The target was the flagellar FliJ protein of Acetomicrobium.

Target sequence: MNDRIKRFNKLENIKNKEVESLEIALKNQRKILDELKQHLVQLEQDMNDAVTEFATISDNGLHSIEDLWEARMQVESIEGEIAQTSMELRKCEIAVENITEELLNRYKEAKIMERAANRLYEKENSEKLAKEQSAIDDISLSHMGRNGVS

Starting minibinder sequence: MSEKEKIVKKMLKMLAIQAAEDREIAEEVVKLMNSNLSPEAKIKAVEKIMKRYKGITPAAEKFIKRYLKEAKEQ

Computed backbone of the complex, before any changes:
Amino acid sequence: MNDRIKRFNKLENIKNKEVESLEIALKNQRKILDELKQHLVQLEQDMNDAVTEFATISDNGLHSIEDLWEARMQVESIEGEIAQTSMELRKCEIAVENITEELLNRYKEAKIMERAANRLYEKENSEKLAKEQSAIDDISLSHMGRNGVS
Amino acid sequence: MSEKEKIVKKMLKMLAIQAAEDREIAEEVVKLMNSNLSPEAKIKAVEKIMKRYKGITPAAEKFIKRYLKEAKEQ
Repeated sequence: MNDRIKRFNKLENIKNKEVESLEIALKNQRKILDELKQHLVQLEQDMNDAVTEFATISDNGLHSIEDLWEARMQVESIEGEIAQTSMELRKCEIAVENITEELLNRYKEAKIMERAANRLYEKENSEKLAKEQSAIDDISLSHMGRNGVS
Repeated sequence: MSEKEKIVKKMLKMLAIQAAEDREIAEEVVKLMNSNLSPEAKIKAVEKIMKRYKGITPAAEKFIKRYLKEAKEQ
């Protein structure tokens, strides 16, 4: 009885530490997710700025093609960063989803173990009281001395 | 310059940048940018160019389509 309760408490502690580890991992992944979202917003703004700063061809000049090539190189660099950041963001979203699912399962497991421990404690207490009552009854019966003697 | 005109100008700049390797398309876009055409007429011209010109990257296409939507909402 006492050993079974000790084993349940040890298992509950292990499960609680696993939950705490997952909560930390989720918090870290959410921080990374927010940073990636902010970076993507900045990159989209950088794209707008690059396009806005591109000089229009204001004369009949021919150097507009050279300006276009320079602007295209800048835009392509930003497009590459957007693609890379978007890939990282999607991987991070999947990681958050996976940790969240596992954490919910662990909360369910922790609750089940808590309820089992409480039922075990209540059963042990009830058995203890029944044994005490039985011992009291045995003492009473032995003191009755009811055998009729003649 | 109205907000719609600003958006259309940005859209045309991105299209010109995408067409840097095609002198004819790039010059057509620059002429559109400098024209006195209405923003609505410029939008239609952009849509026609996008159907003809296949050198637009997927990211730029998404960008231009977003500008098209914003311009039409103005």

All structures and binding outcomes described here were computed predictions, not measurements.

The first candidate modified the binder through V30I, and its predicted affinity for the target rose. In helix 2, Ile30 rested against target Ile57, just as valine had. Elsewhere, binder Ala20 gained contact with target Trp69, and binder Phe63 with target Val51, so the benefit may have been indirect. This candidate became the reference, the best design so far and the basis for further mutations.

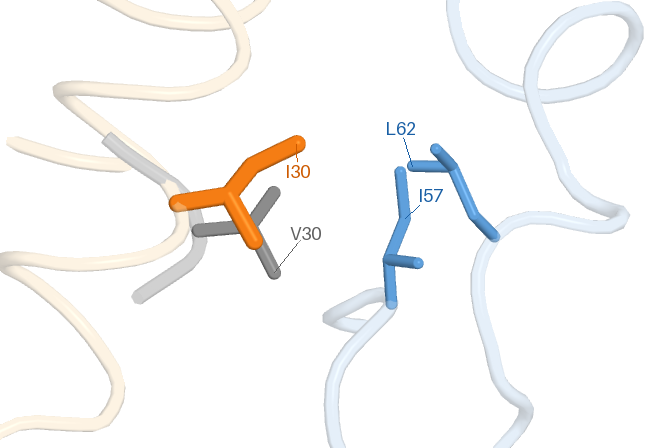
V30I beside target Ile57 and Leu62, with the old side chain in gray, the new one in orange and target residues in blue. Throughout, dashed lines are the polar contacts of just the one model drawn; the discussion ignores those that don't recur across predictions.

The F63V variant was predicted to associate with the target far less readily than the reference. Phe63, in binder helix 4, had lain against target Met47, Asn48 and Val51; with valine, the binder could not be placed reliably on the target. The short side chain presumably could not fill the space occupied by the aromatic ring, and Phe63 was retained.

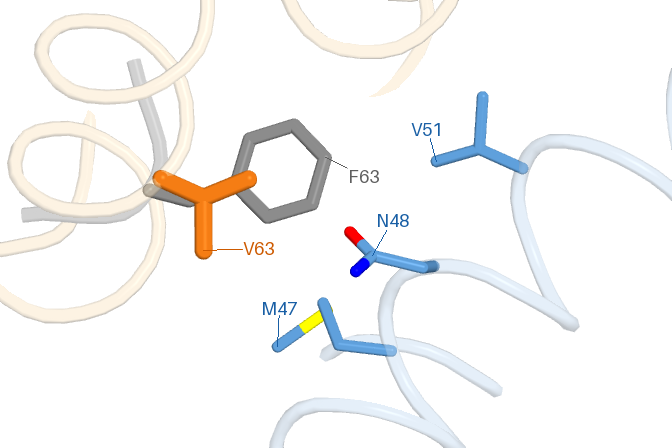
F63V with target Met47, Asn48 and Val51.

K13A seemed to enhance modelled affinity. In binder helix 1, Lys13 had contacted target Val51 and Phe54 and hydrogen-bonded to the backbone of Thr52 and Phe54, whereas alanine touched only target Ala55. Binder Lys9 gained a salt bridge to target Asp59 and binder Lys10 reached target Val51, although binder Thr57 and Phe63 lost some packing. A smaller residue may have let the helix settle more favorably, and the mutation was carried forward.

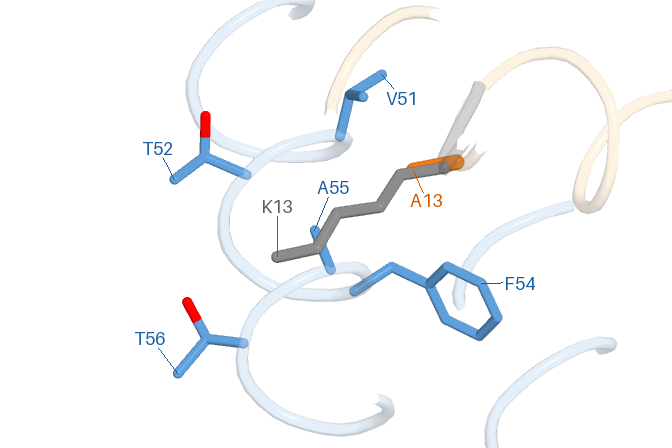
K13A with target Val51, Thr52, Phe54 and Ala55.

With Q18A on the binder, computed affinity increased relative to the reference. This helix 1 position kept its backbone hydrogen bond to target Arg72 but lost the glutamine's bond to target Glu79, while binder Lys10 gained one to target Asn48. The lost bond perhaps had not repaid the cost of ordering and desolvating a flexible polar side chain. Ala18 joined the reference.

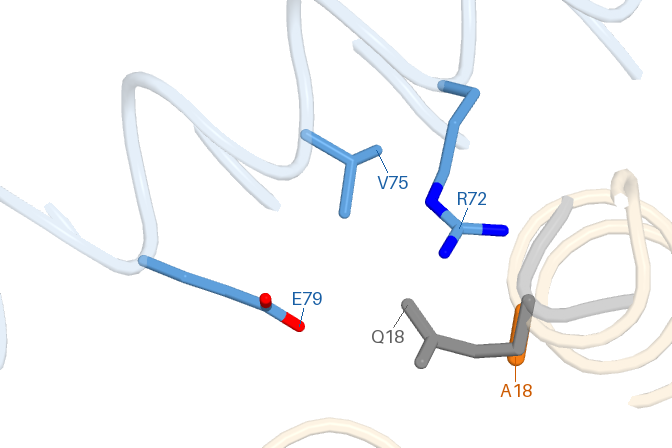
Q18A with target Arg72, Val75 and Glu79.

A13L probably left the binder holding the target less tightly, according to the prediction. Leucine extended beyond alanine's contact with target Ala55 to reach Val51, Phe54 and Leu68. However, binder Lys9, Lys10 and Met14 lost contacts with target Asp59, Asn48 and Val51, respectively. Despite some new interactions elsewhere, the bulk appeared to disturb the seating of helix 1, and alanine stayed.

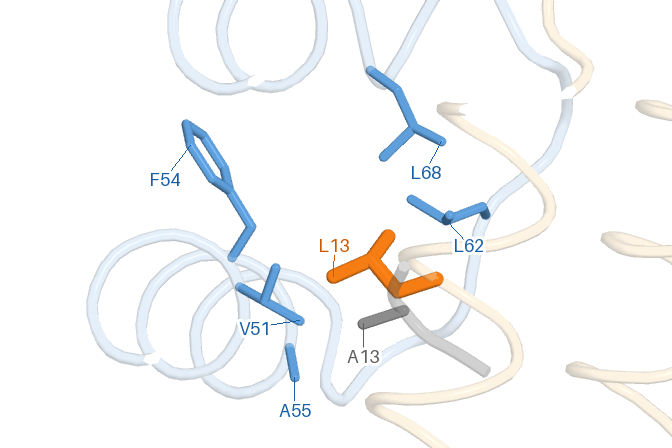
A13L with target Val51, Phe54, Ala55 and Leu68.

When the binder was modified through I30L, its predicted affinity held steady. Ile30, which in the current reference lay against target His63, gave way to a leucine that met target Phe54, and binder Asn34 lost its hydrogen bond to target Ser58. The two isomers apparently offered packing of similar value, and the reference was unchanged.

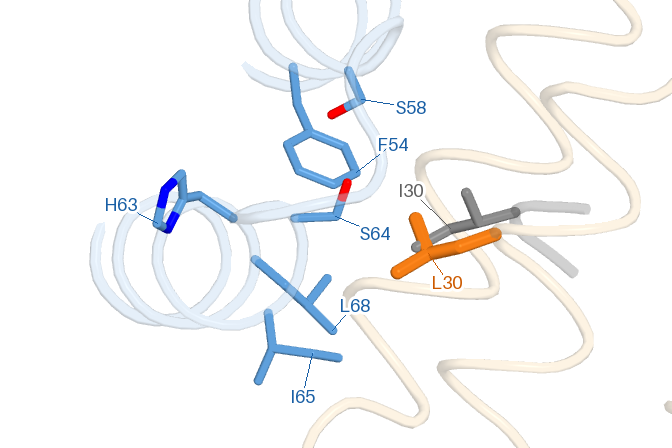
I30L with target Phe54, Ser58 and His63.

The A13V variant was expected to bind less readily than the reference. Valine added target Val51 to the existing Ala55 contact, but binder Ile17 came away from target Phe54, and binder Lys9 and Lys10 again lost contacts with target Asp59 and Asn48. Alanine had now outperformed lysine, leucine and valine, which suggested that small size mattered more here than hydrophobic surface. The mutation was set aside.

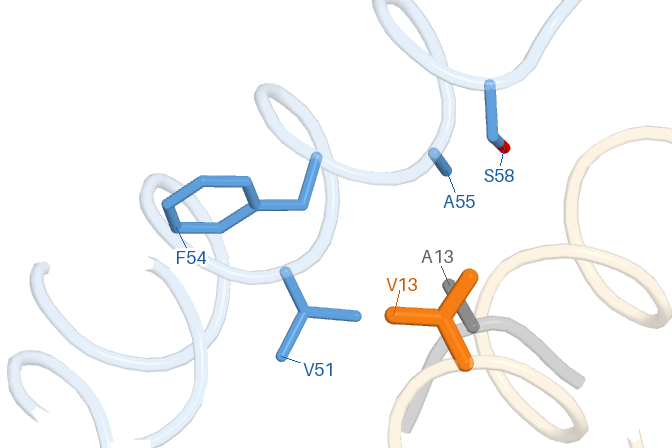
A13V with target Val51, Phe54 and Ala55.

Introduced together, I30L, A59I and A60L appeared to enhance predicted affinity. In binder helix 4, both alanines had only grazed target Glu79. Ile59 now packed against target Glu79, Ile82 and Ala83, and Leu60 against target Met47, Val75 and Glu79, while Leu30 in helix 2 contacted target Phe54 and His63.

The larger aliphatic side chains plausibly buried a largely nonpolar patch that alanine could not reach. The earlier neutrality of I30L pointed toward the helix 4 pair, but no single mutation could be credited. All three entered the reference.

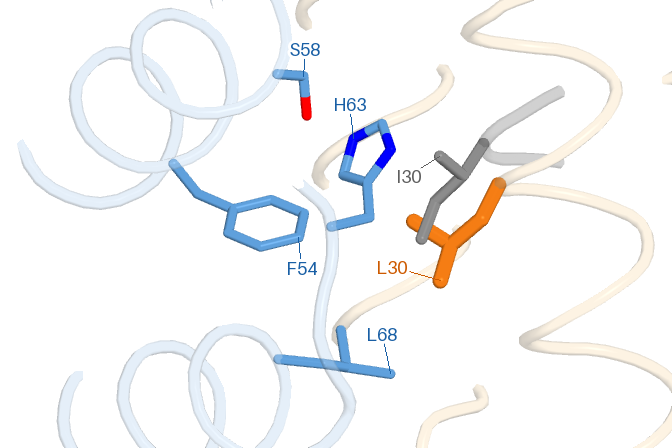
I30L, one of the combined mutations, with target Phe54, Ser58, His63 and Leu68.

With A18S, computed affinity matched that of the reference. Serine preserved the hydrogen bond to target Arg72, as expected of an interaction made by the binder's backbone, and its hydroxyl found no new partner. Binder Glu21 lost its packing against the same arginine without evident cost. Ala18 was kept.

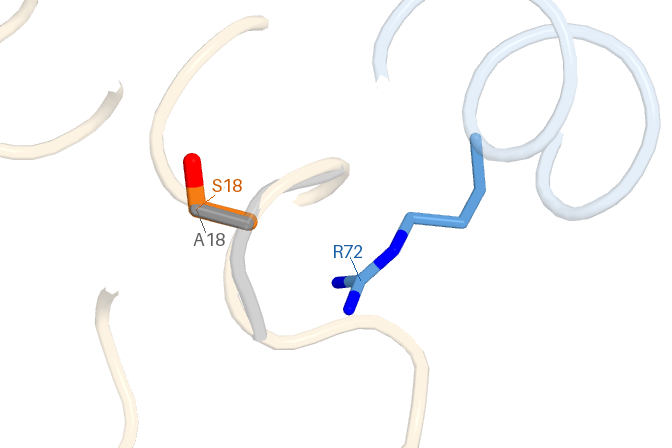
A18S with target Arg72.

K10N probably left the modelled binding just as tight. Lys10, in binder helix 1, had only skimmed target Val51 and Thr52, whereas asparagine packed against the former and hydrogen-bonded to the latter. An exposed hydrogen bond often merely replaces one made with water, which might explain the lack of benefit. The mutation was not adopted.

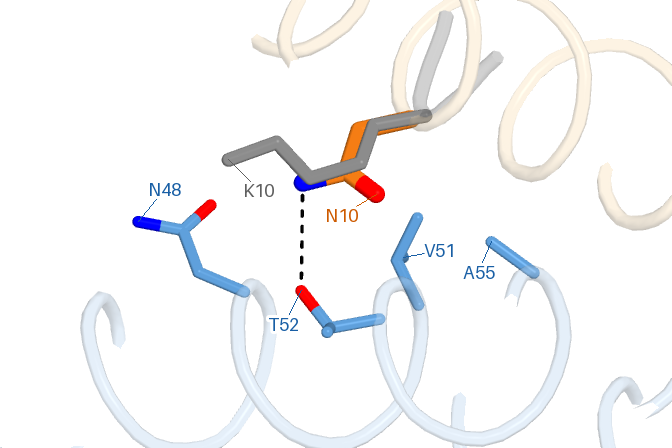
K10N with target Asn48, Val51 and Thr52.

The binder was next altered through A13G, and its predicted affinity remained level. Alanine's packing against target Phe54 and Ala55 dwindled to glancing contact with Val51 and Phe54, while binder Ile17 reached target Leu68 and binder Asn34 reached target Leu62. The result was consistent with a preference for small residues at position 13, where the reference kept alanine.

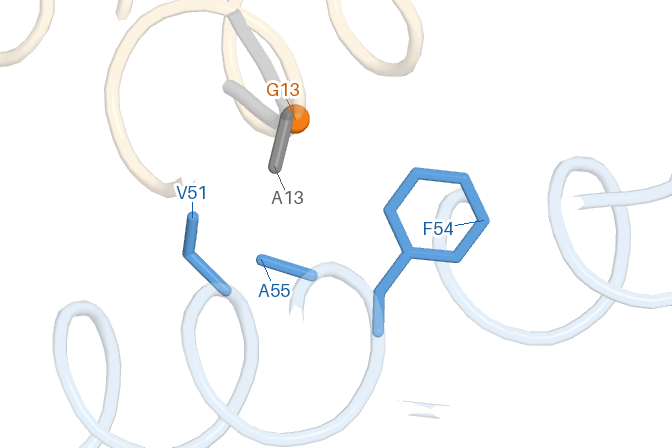
A13G with target Val51, Phe54 and Ala55.

The F63W variant was predicted to associate less readily than the reference. Tryptophan maintained phenylalanine's contacts with target Glu44 and Met47 but lost Ile82. Binder Ile59 also parted from target Ile82 and Ala83, and binder Leu60 from target Met47. The larger ring seemed to disrupt its neighbors' packing; considered alongside valine, it implied a site closely suited to phenylalanine, which was retained.

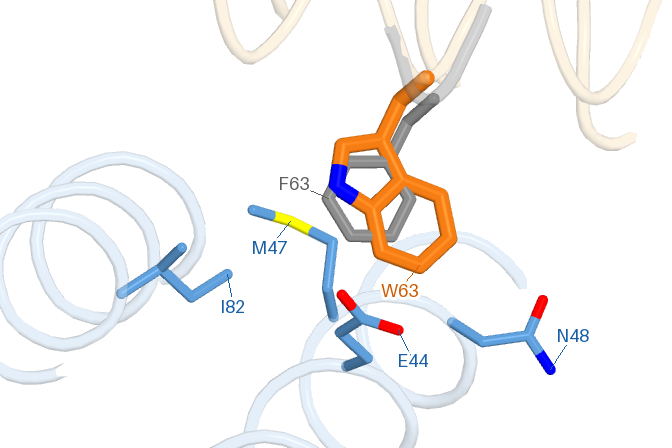
F63W with target Glu44, Met47 and Ile82.

The combination of A18S, T57S and R66K seemed to leave modelled affinity intact. Binder Ser18 kept the backbone hydrogen bond to target Arg72. In a binder loop, Ser57 preserved threonine's hydrogen bond to target Glu79 but not its packing, and in helix 4, Lys66 did not sustain arginine's salt bridge to target Glu44. These losses were perhaps minor, or offset by a new hydrogen bond between binder Lys10 and target Asn48. None of the mutations was carried forward.

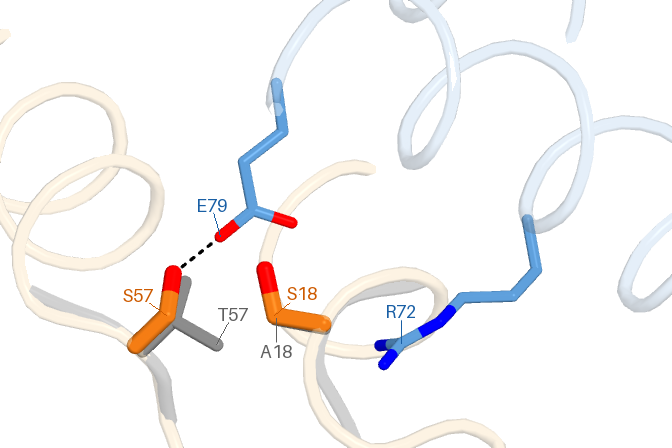
T57S and A18S with target Arg72 and Glu79.

With L30K on the binder, expected affinity was comparable to that of the reference. Lysine gave up leucine's contact with target Phe54, lying instead along Gly61 and His63 and hydrogen-bonding to the His63 backbone. Binder Lys9 meanwhile lost its salt bridge to target Asp59. Position 30 appeared open enough to accommodate a charge, and leucine remained in place.

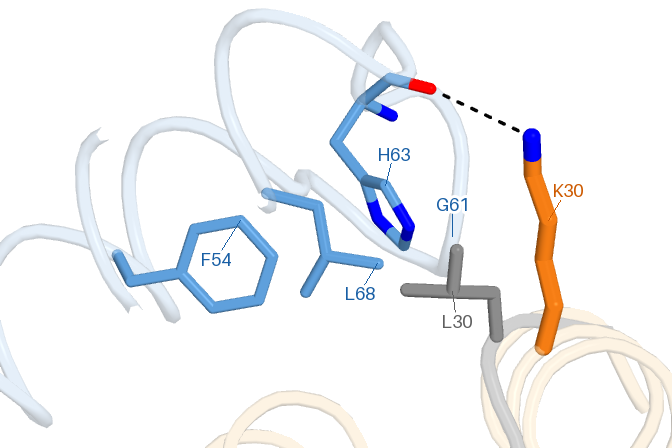
L30K with target Phe54, Gly61 and His63.

K9N probably left the binder attached just as tightly, judging by the prediction. In binder helix 1, Lys9 had packed against target Ala55 and Asp59 and formed a salt bridge with the latter; asparagine scarcely reached Ala55. The ion pair may have been too exposed to solvent to contribute much. The reference kept Lys9.

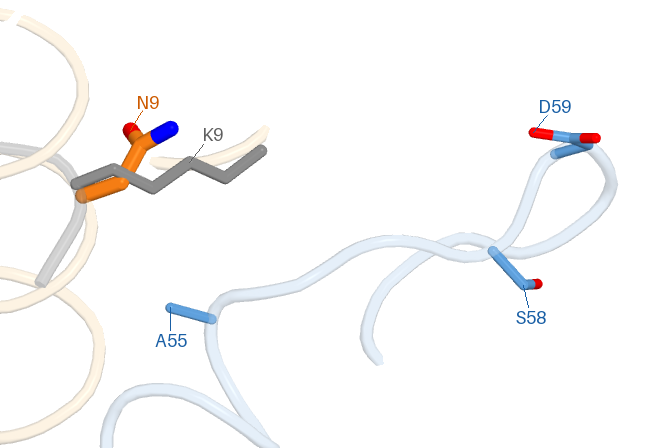
K9N with target Ala55, Ser58 and Asp59.

Modified through R66K alone, the binder held steady in computed affinity. The salt bridge from Arg66 to target Glu44 disappeared, and lysine made no lasting contact with the target. Since no other contact changed, this candidate indicated more directly that the bridge was dispensable. It did not replace the reference.

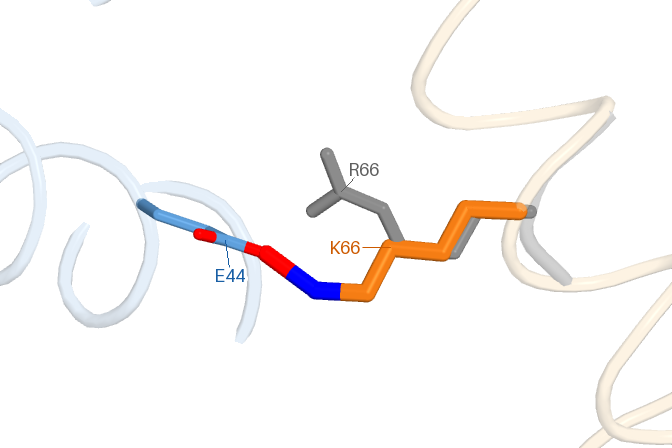
R66K with target Glu44.

The I59Y variant was modelled as binding less readily than the reference. Tyrosine retained isoleucine's contacts with target Glu79 and Ile82 but exchanged Ala83 for Met47. Binder Phe63 lost target Ile82, and binder Glu21 drew away from target Arg72 and Glu76. As with tryptophan at position 63, added aromatic bulk may have crowded the helix 4 cluster, and Ile59 was kept.

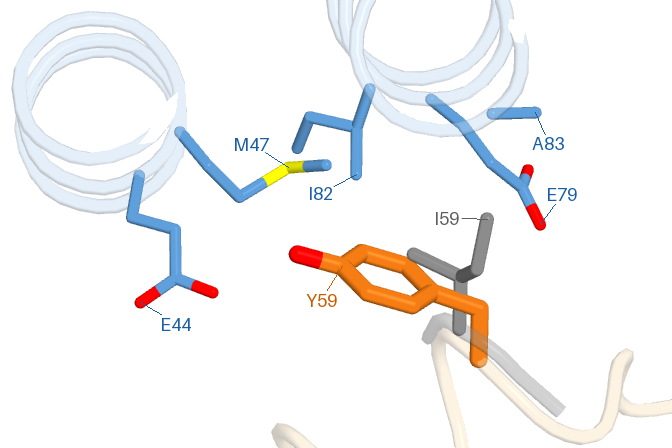
I59Y with target Met47, Glu79, Ile82 and Ala83.

N34L appeared to leave predicted affinity intact. Asn34, in binder helix 2, had hydrogen-bonded to target His63, whereas leucine only brushed Ser58 and His63. Losing the bond without gaining substantial packing made little difference, which suggested a peripheral role for this position. Asparagine stayed.

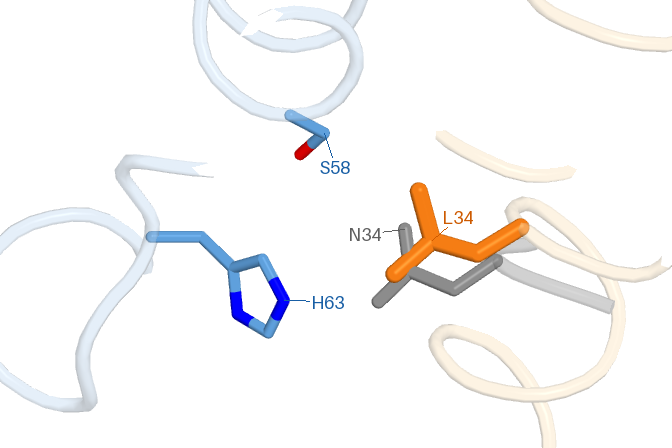
N34L with target Ser58 and His63.

With L30N, computed affinity again matched that of the reference, and the mutation was not adopted. Leucine's packing against target Phe54 and His63 shrank to a faint contact with His63. Hydrophobic packing at binder position 30 therefore seemed unnecessary in this background, and the local contacts did not explain the earlier advantage of isoleucine over valine.

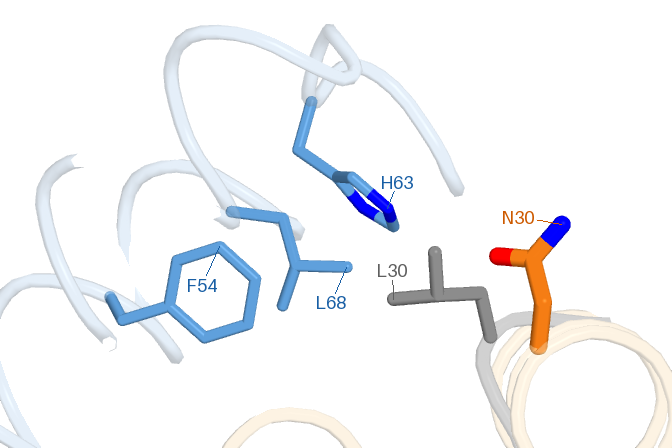
L30N with target Phe54, His63 and Leu68.

The best design overall was the candidate that combined I30L, A59I and A60L. It differed from the starting sequence by K13A, Q18A, V30L, A59I and A60L, ranked far above it in predicted binding, and had a confidently modelled interface.

Final binder sequence: MSEKEKIVKKMLAMLAIAAAEDREIAEEVLKLMNSNLSPEAKIKAVEKIMKRYKGITPILEKFIKRYLKEAKEQ

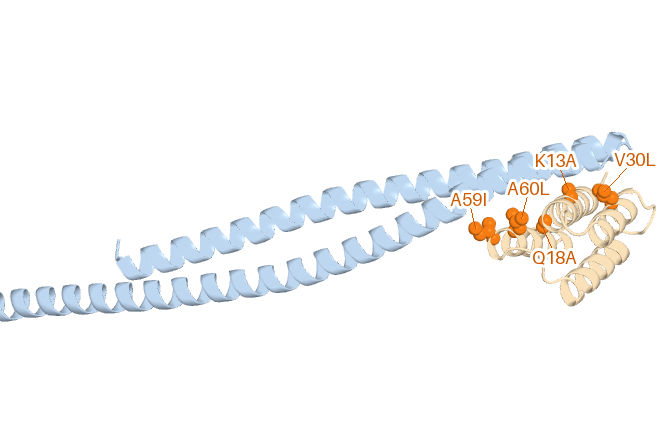
The whole final complex, with the target in pale blue, the binder in pale orange and the side chains that differ from the start as orange spheres.

Taken together, the predictions favored a binder that covered the target's nonpolar helical surface with side chains of closely matched size. In binder helix 4, aliphatic Ile59 and Leu60 and aromatic Phe63 together covered target Met47, Val75, Ile82 and Ala83. In helix 1, Met14 and Ile17 covered target Met47, Val51, Phe54, Ala71 and Val75, although neither was varied. Small residues were preferred beside them: alanine or glycine at binder position 13, and alanine or serine at position 18, whose backbone bonded to target Arg72.

Binder position 30 accepted isoleucine, leucine, lysine or asparagine, and the polar side chains at positions 9, 10, 34 and 66 could each be replaced with little predicted effect. The changes to avoid were larger residues at position 13, glutamine at 18, valine at 30, tyrosine at 59, and tryptophan or especially valine at 63. Added bulk was favored where it appeared to reach uncovered target surface without displacing its neighbors.